The target is carbon monoxide dehydrogenase from Sulfolobaceae, possibly a single domain of it: MNEISGKEEIRDKEVAIKILGNKDNLLKCTPNVTKVEGNKFTAEMKMGPLQIELEGEIRDFQVLNNEVKNVIEVSGPGIIITINTNVKVEDKYVEWHASYDVRGPLSNAIRKTIDSKAKEVTKEIIACTLSLINVSNNS

The starting design is an 85-residue helical minibinder: MTEKEKEKEAEKIIRKKTRKKYKKFKKMLKEQKKKGNVKEDEEEEVEEFGKILIYASFITELMAIGFDDWDYAQEIAEEVIEELQ

In silico complex, binder last:
């Protein structure tokens, strides 16, 4: 359960590549980001009134033809999460795939929470990103 | 420090930290429920997350004494939580 994938309709392939190829859009569309410094960011994971602070870094961000790949490493108390993402852009849709690995003393205890939050955050990122792609086509 | 001595010291750390933190957590949770910040259908997830934060609170101390049996540490913490419920 450490992989998520999907396929989403888009209006314009070239706009999608442009939007997805800009890592600032990824951070803008990531919920609860509180600070950004270059490729590094701070975010909060919230559950009701509780929150923990996470430190993240975008590594290996690549745009090759119609494909966008990245690696993000996120650190929290007793955990390190590595997220690998691949998006393939076609004429009328994108196919995306993400996998993540959770390590550290708390990895087993937090597994269900991470799996649930990964689904929630992914839905938010996708919805935000699609809005940017489909609205910014003004040319 | 022998393995038995590390286990004894780890258990002391875990029990003390868990008792203190869980009491504070339950008080905070009760107050947040009164304020409407925790819905009835969210309570179980908030409780689970609160326990994870308690486990995190003693990780550094256990590492400092060379204790790395995280499953055992969680079992001890859960025992204390059960006693306080």
């Amino acid at each position: 359960m450490n992989e998520i994938s999907g396929k989403e309709e888009i209006r314009d392939k070239e706009v999608a590549i442009k939007i997805l190829g800009n890592k600032d859009n990824l951070l803008k569309c990531t919920p609860n980001v509180t600070k950004v410094e270059g490729n590094k960011f701070t975010a909060e994971m919230k559950m009701g009134p509780l929150q923990i602070e996470l430190e993240g870094e975008i590594r290996d961000f690549q745009v090759l033809n119609n494909e966008v790949k990245n690696v993000i490493e996120v650190s929290g108390p007793g955990i390190i999460i590595t997220i690998n993402t691949n998006v393939k852009v076609e004429d009328k849709y994108v196919e995306w795939h993400a996998s993540y690995d959770v390590r550290g003393p708390l990895s087993n205890a937090i597994r269900k929470t991470i799996d649930s939050k990964a689904k929630e955050v992914t839905k938010e990122i996708i919805a935000c990103t699609l809005s940017l792609i489909n609205v910014s086509n003004n040319s | 420090m022998t393995e038995k001595e590390k286990e004894k010291e780890a258990e002391k750390i875990i029990r003390k930290k868990t008792r203190k933190k869980y009491k504070k957590f339950k008080k905070m949770l009760k107050e947040q429920k009164k304020k409407g910040n925790v819905k009835e259908d969210e309570e179980e997830e908030v409780e689970e997350f609160g326990k994870i934060l308690i486990y995190a609170s003693f990780i550094t101390e256990l590492m400092a004494i060379g204790f790395d049996d995280w499953d055992y540490a969680q079992e001890i913490a859960e025992e204390v939580i059960e006693e306080l419920q």

The target's site is largely hydrophobic. One side is a hairpin from Met45 to Ile52, turning at Gly48 and Pro49. The other runs from loop residues Pro105 and Leu106 into a helix bearing Asn108, Ala109, Ile110 and Thr113, with the Pro77 loop nearby.

All structures and outcomes here are computed, and none has been tested by experiment. Each candidate is compared with the baseline, the best design so far. Substituted residues are the binder's, and the residues they touch are the target's.

## Positions 45, 46 and 53

In the binder's second helix, Glu45 touches Met47, Val46 touches Met47, Pro49 and Leu50, and Leu53 touches Leu50 and Ile52. What is the verdict on Glu45Asp, Val46Ala and Leu53Arg?

Unfavourable: predicted binding is far weaker, with no reliable pose. Shortening two side chains and bringing charge to a hydrophobic patch could each contribute.

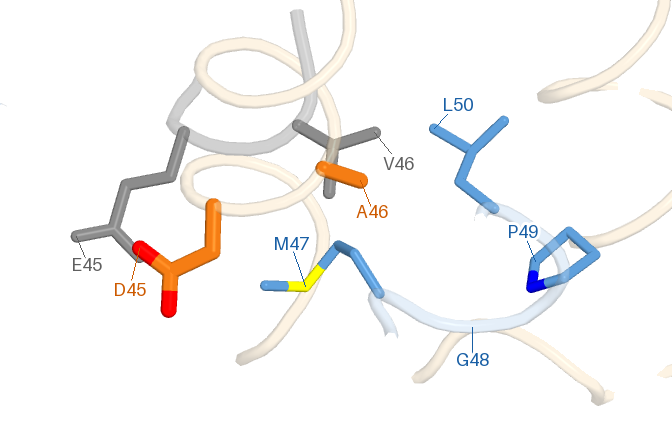
Val46Ala and Glu45Asp near target Met47 to Leu50, with old side chains gray, new ones orange and target residues blue. Here and below, any dashes link polar atoms that lie close in one sampled model; the text goes by what most predictions agree on, which may be fewer bonds.

## Positions 2, 32 and 51

Gln32, in the first helix, rests on Pro49, while Thr2 and Lys51 have no steady partners. Do Thr2Asn, Gln32Glu and Lys51Arg loosen the predicted hold?

No, the modelled hold becomes firmer, and all three enter the baseline. Glu32 still rests on Pro49 and the others still lack partners, so the contacts leave the gain unexplained.

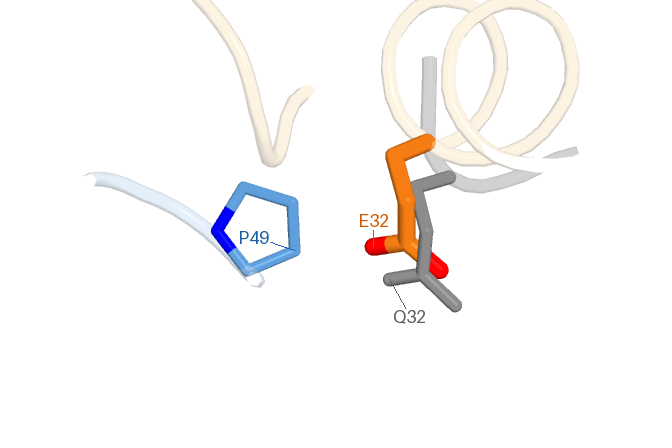
Gln32Glu beside target Pro49.

## Positions 48, 55 and 56

In the second helix, Tyr55 lies against Leu106 and Ala109, Ala56 grazes Pro77 and Leu106, and Glu48 has no steady contact. How do Glu48Gln, Tyr55Phe and Ala56Asn alter the interaction?

It is predicted to be greatly diminished. Phe55 keeps only Leu106, Gln48 finds no partner, and Asn56 presses on Pro77 and Leu106. Binder Asp71 gains a hydrogen bond to target Asn108, but a polar amide among nonpolar groups may cost more.

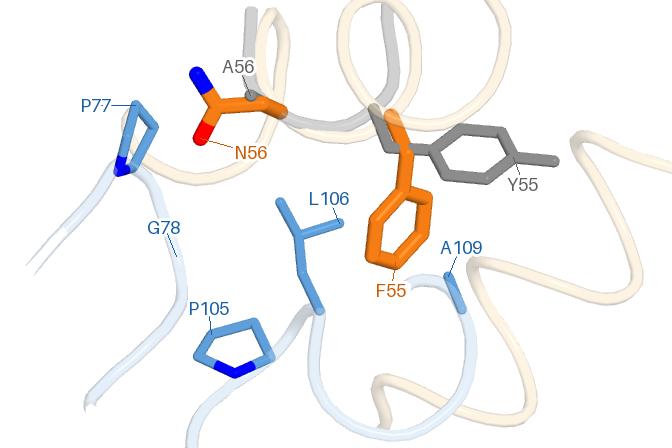
Tyr55Phe and Ala56Asn near target Pro77, Leu106 and Ala109.

## Position 46

Val46 sits against Met47, Pro49 and Leu50. Will Val46Tyr let the binder engage more strongly?

No, less strongly, the prediction says. Tyrosine touches Met47 and Gly48 but leaves Pro49 and Leu50. Some contacts form elsewhere, while binder Val38 loses target Pro49 and binder Ile52 loses target Ala109. The ring may not settle well in this arrangement.

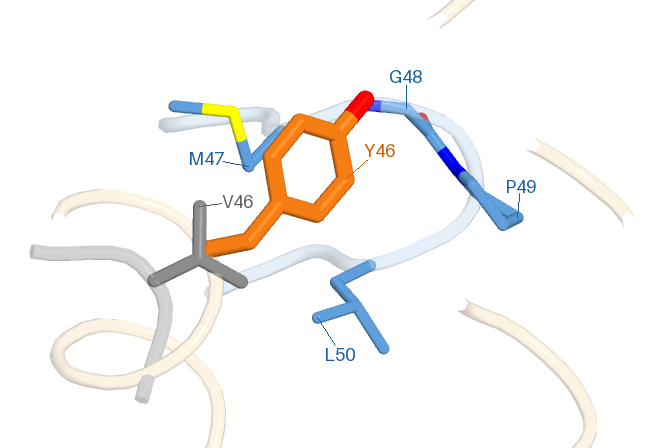
Val46Tyr beside target Met47 to Leu50.

## Positions 55 and 63

Tyr55 touches Leu106 and Ala109, and Met63, further along its helix, has no steady contact. Is predicted binding lower or higher after Tyr55Leu and Met63Gln?

Higher, and both are kept. Leu55 retains Leu106, Gln63 brushes Pro105, and binder Phe49 loses target Thr113. Leucine may fit more compactly, or glutamine may better suit an exposed position; their shares cannot be separated.

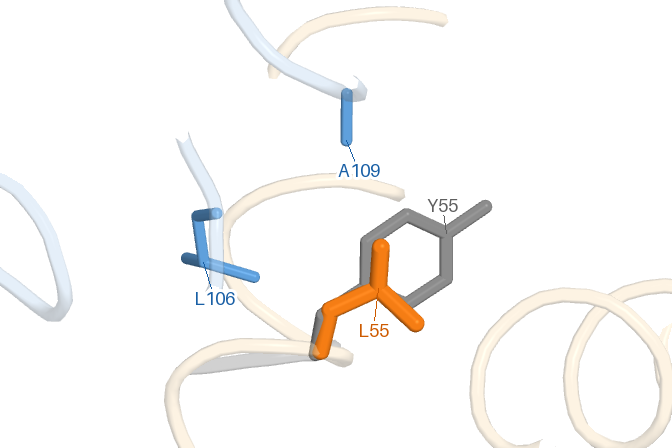
Tyr55Leu near target Leu106 and Ala109.

## Position 74

Gln74, in the third helix, only grazes Ala109. Is it true that Gln74Val and the baseline are predicted to bind about equally?

False: the variant is predicted to bind better and becomes the baseline. Valine sits against Ala109, plausibly a better match for its methyl group. Binder Glu45 gains a salt bridge to target Lys117, binder Glu48 a hydrogen bond to target Thr113, and the two chains' Ile52 residues meet. Binder Val46 now touches only target Met47.

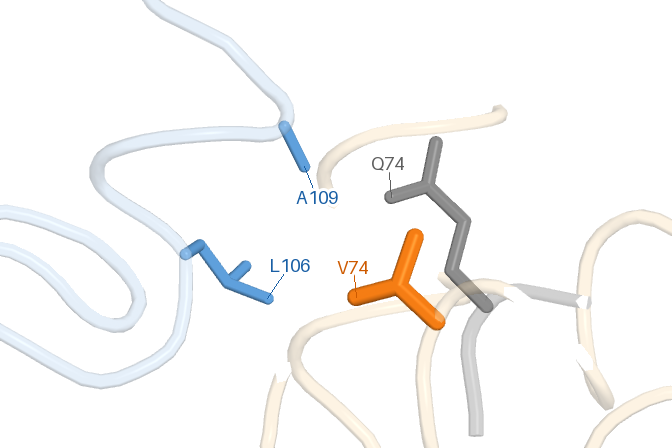
Gln74Val near target Leu106 and Ala109.

## Positions 45 and 71

Glu45 touches Met47 and pairs with Lys117, while Asp71 hydrogen-bonds to Asn108. How do Glu45Asp and Asp71Asn fare?

Unfavourably, with much weaker predicted binding. Asp45 keeps Met47 but loses the salt bridge, perhaps for lack of reach, and Asn71 merely brushes Asn108. Binder Ile52 also loses target Ile52 and Pro77.

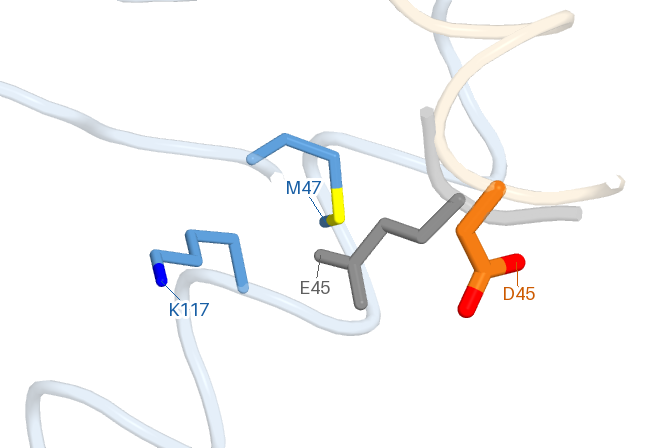
Glu45Asp near target Met47 and Lys117.

## Positions 45, 46 and 55

Glu45 contacts Met47 and Lys117, Val46 contacts Met47, and Leu55 contacts Leu106. Do Glu45Pro, Val46Ile and Leu55Ile reduce the hold?

Yes, the predicted hold falls sharply. Ile46 adds Leu50 and Ile55 keeps Leu106, but Pro45 loses the salt bridge and scarcely reaches Met47. Binder Phe49 loses target Met45 and Leu50. Proline, lacking a backbone NH, may distort the helix.

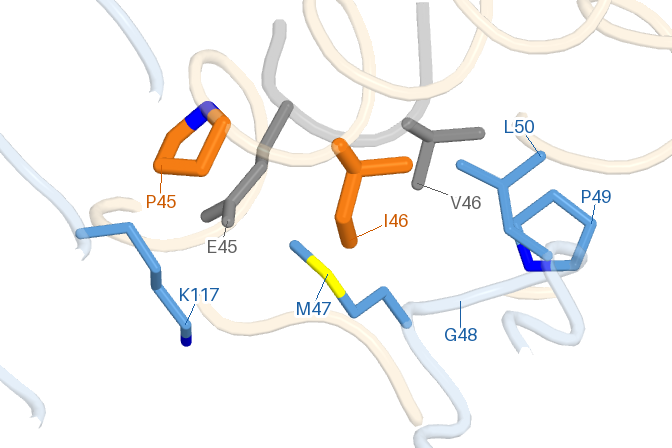
Val46Ile and Glu45Pro near target Met47 to Leu50 and Lys117.

## Position 46 again

Val46 now touches Met47 alone. How does Val46Tyr alter the interaction on this baseline?

The computed interaction is enhanced, and the substitution is kept. Tyrosine touches Met47 and Gly48 and hydrogen-bonds to the Gly48 backbone, a bond missing in the earlier attempt. The intervening substitutions at 55, 63 and 74 may have repositioned the binder, and valine now has fewer contacts to give up.

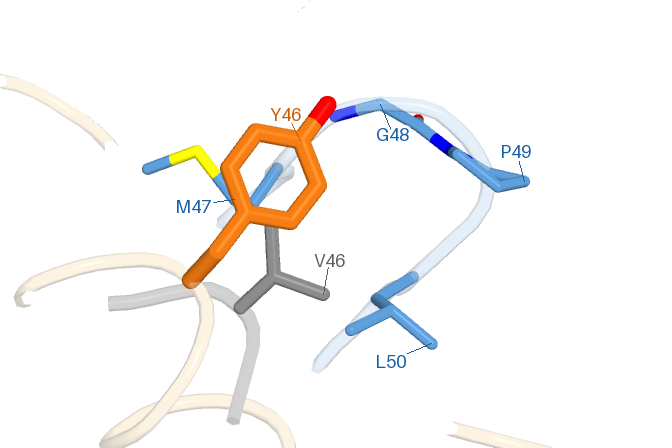
Val46Tyr beside target Met47 to Leu50.

## Positions 32, 48 and 71

Glu32 rests on Pro49, Glu48 hydrogen-bonds to Thr113, and Asp71 to Asn108. Will Glu32Ala, Glu48Lys and Asp71Asn strengthen engagement?

No, predicted engagement is far weaker, and the pose is uncertain. Three acidic groups go at once, probably compromising both hydrogen bonds.

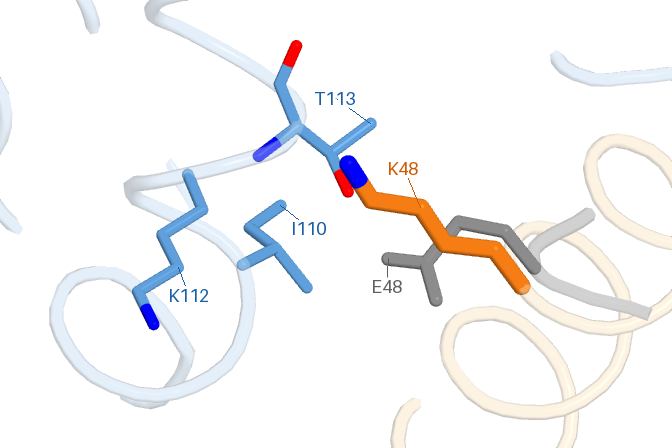
Glu48Lys, laid onto the earlier design's pose, near target Ile110, Lys112 and Thr113.

## Positions 45, 46 and 74

Glu45 touches Met47, Tyr46 touches Met47 and bonds to Gly48, and Val74 meets Ala109. Is binding lower or higher after Glu45Phe, Tyr46Trp and Val74Met?

Much lower in the prediction, which finds no dependable pose. Three larger side chains may crowd the interface, though none can be singled out.

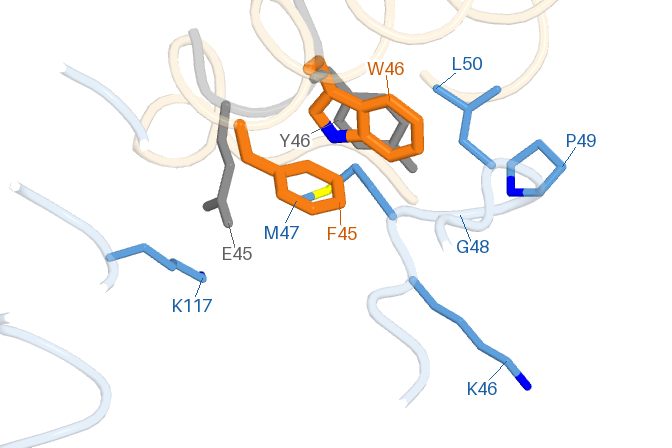
Tyr46Trp and Glu45Phe, laid onto the earlier design's pose, near target Lys46 to Leu50 and Lys117.

## Position 49

Phe49, in the second helix, spans Met45, Lys46, Met47, Leu50, Gln51 and Ile52. True or false: does Phe49Lys leave binding about equal?

False: predicted binding is far worse, with no trustworthy pose. Lysine probably cannot replace the ring's broad nonpolar face, and its charge would be costly to bury.

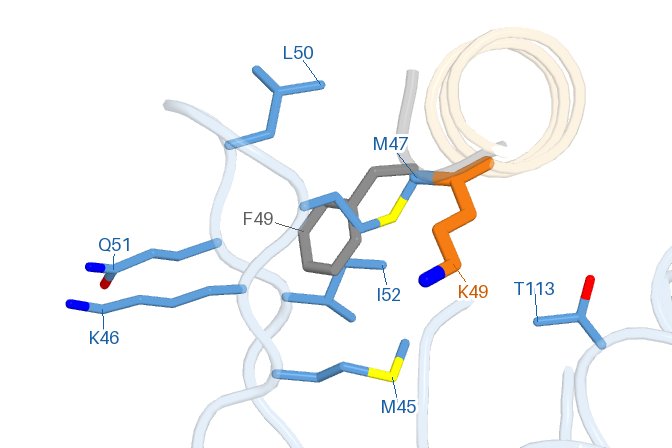
Phe49Lys near target Met45, Met47, Leu50 and Ile52.

## Positions 46 and 51

Tyr46 hydrogen-bonds to the backbone of Gly48, and Arg51 by now to that of Ala109. What is the verdict on Tyr46Met and Arg51Val?

Unfavourable, with a large predicted loss. Met46 touches Met47, Pro49 and Leu50, and Val51 has no steady partner. Both backbone bonds disappear, as does binder Glu48's bond to target Thr113. The added nonpolar contact apparently cannot compensate.

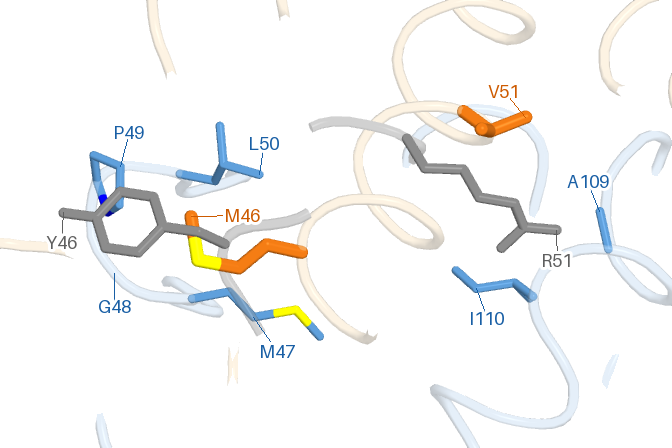
Tyr46Met and Arg51Val near target Met47 to Leu50, Ala109 and Ile110.

## Positions 46, 49 and 71

Tyr46 meets Met47 and Gly48, Phe49 spans the hairpin, and Asp71 bonds to Asn108. Do Tyr46Leu, Phe49Leu and Asp71Glu reduce the hold?

Yes, the modelled hold is reduced. Glu71 preserves its hydrogen bond, but Leu46 trades Gly48 for Leu50 and Leu49 reaches only Met47. Lost aromatic coverage is the likely cause.

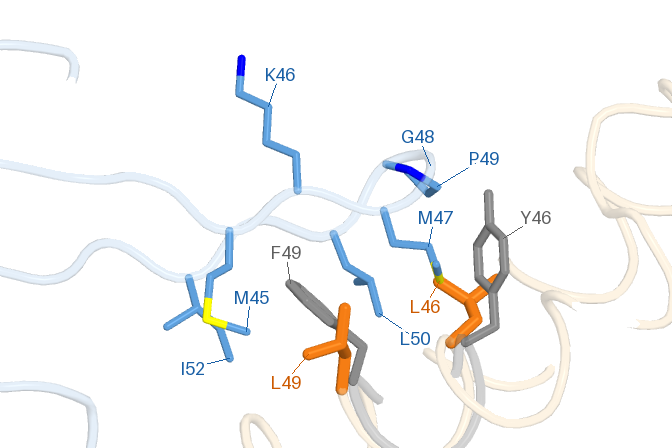
Phe49Leu and Tyr46Leu beside target Met45 to Leu50 and Ile52.

## The ring at 46

Tyr46 lies against Met47 and bonds to Gly48. How does Tyr46Trp alone alter the interaction?

The predicted interaction is essentially unaltered, and tyrosine stays. Tryptophan loses the hydrogen bond but covers Met47, Gly48 and Pro49, so broader packing may make up the difference.

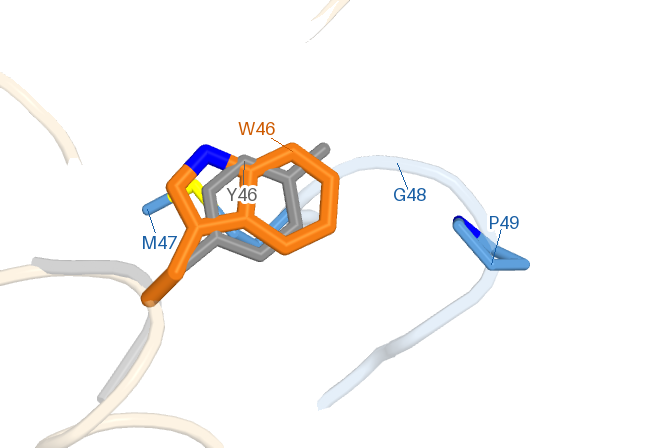
Tyr46Trp beside target Met47, Gly48 and Pro49.

## Positions 46 and 59

Tyr46 contacts Met47 and Gly48, while Ile59, in the same helix, contacts Pro105 and Leu106. Will Tyr46Phe and Ile59Asn make engagement stronger?

No, it is predicted to be far weaker, without a convincing pose. Phenylalanine lacks the bonding hydroxyl, and asparagine brings polarity to a nonpolar patch. Either could matter.

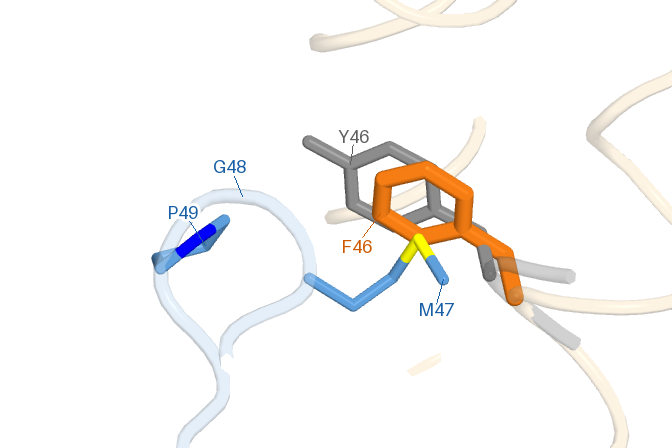
Tyr46Phe beside target Met47, Gly48 and Pro49.

## Positions 21 and 63

Lys21, in the first helix, has no steady partner, and Gln63 brushes Pro105. Is binding lower or higher after Lys21Glu and Gln63Glu?

Neither: predicted binding is essentially the same, and the baseline stands. Neither glutamate makes a steady contact, suggesting that these peripheral positions tolerate negative charge.

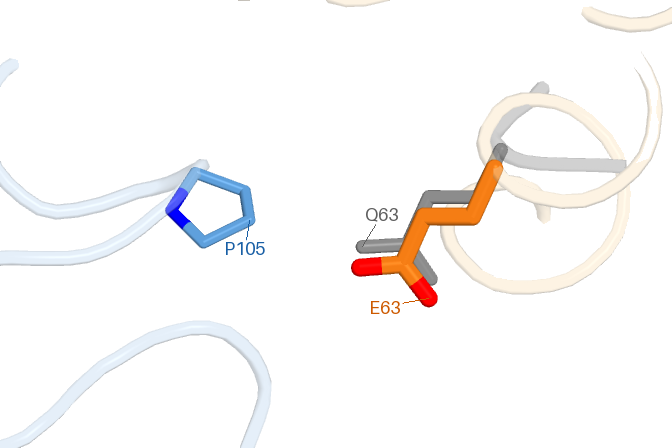
Gln63Glu near target Pro105.

## Position 53

Leu53 sits against Leu50 and Ile52. Is it true that Leu53Phe binds about as well as the baseline?

False: it is predicted to bind far worse. Phenylalanine keeps both partners and adds Pro77, but binder Tyr46 loses its bond to target Gly48, and binder Glu45 ends up near the like-charged target Glu120. The ring may be too bulky, shifting the binder.

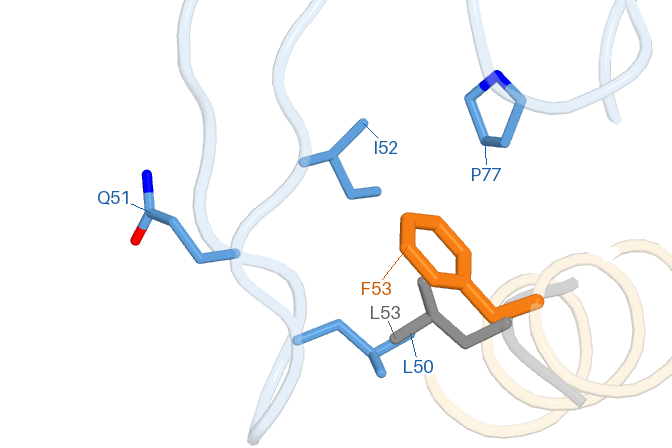
Leu53Phe near target Leu50, Gln51, Ile52 and Pro77.

## Position 74 again

Val74 rests against Ala109. What is the verdict on Val74Ala?

Unfavourable, with weaker predicted binding. Alanine hardly reaches Ala109, and binder Glu48 loses its packing against target Thr113. A methyl group seems too small to fill the gap.

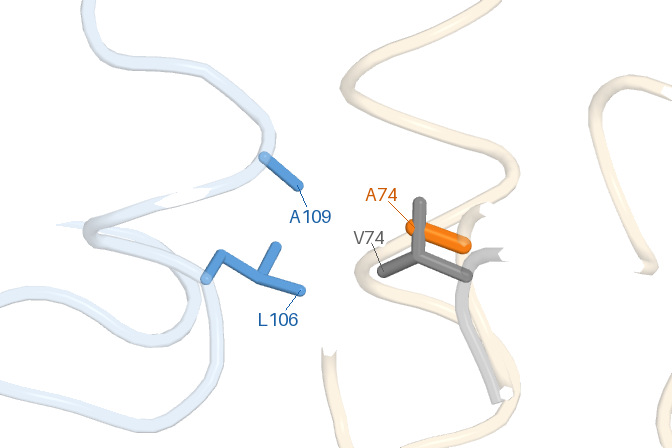
Val74Ala near target Leu106 and Ala109.

## The best design and its lessons

The best design carries Thr2Asn, Gln32Glu, Val46Tyr, Lys51Arg, Tyr55Leu, Met63Gln and Gln74Val. It has a confidently modelled interface and is predicted to bind far better than the starting design.

Its sequence is: MNEKEKEKEAEKIIRKKTRKKYKKFKKMLKEEKKKGNVKEDEEEEYEEFGRILILASFITELQAIGFDDWDYAVEIAEEVIEELQ

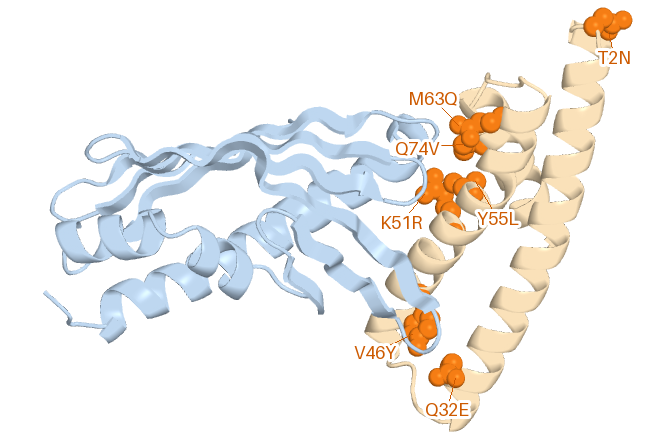
The final complex, target pale blue and binder pale orange, with side chains that differ from the start as orange spheres.

At the target's hairpin, the predictions favor phenylalanine at binder position 49 and leucine at 53, with binder Phe25 and Met28 covering target Leu50. Tyrosine or tryptophan suits position 46, though tyrosine helps only on the later baseline.

Across the site, they favor valine at 74 against target Ala109. The best design also keeps nonpolar Ile52, Leu55, Ile59 and Trp70 over the target's patch around Pro77, Pro105, Leu106 and Ile110. Binder Glu48, Arg51 and Asp71 hydrogen-bond to target Thr113, the Ala109 backbone and Asn108 respectively, though none is tested alone.

The predictions argue against charge at 49, extra bulk at 53 and alanine at 74. Evidence from combined substitutions also cautions, less firmly, against replacing Glu45, putting asparagine at 56 or 59, and giving up the hydrogen bonds around the rim.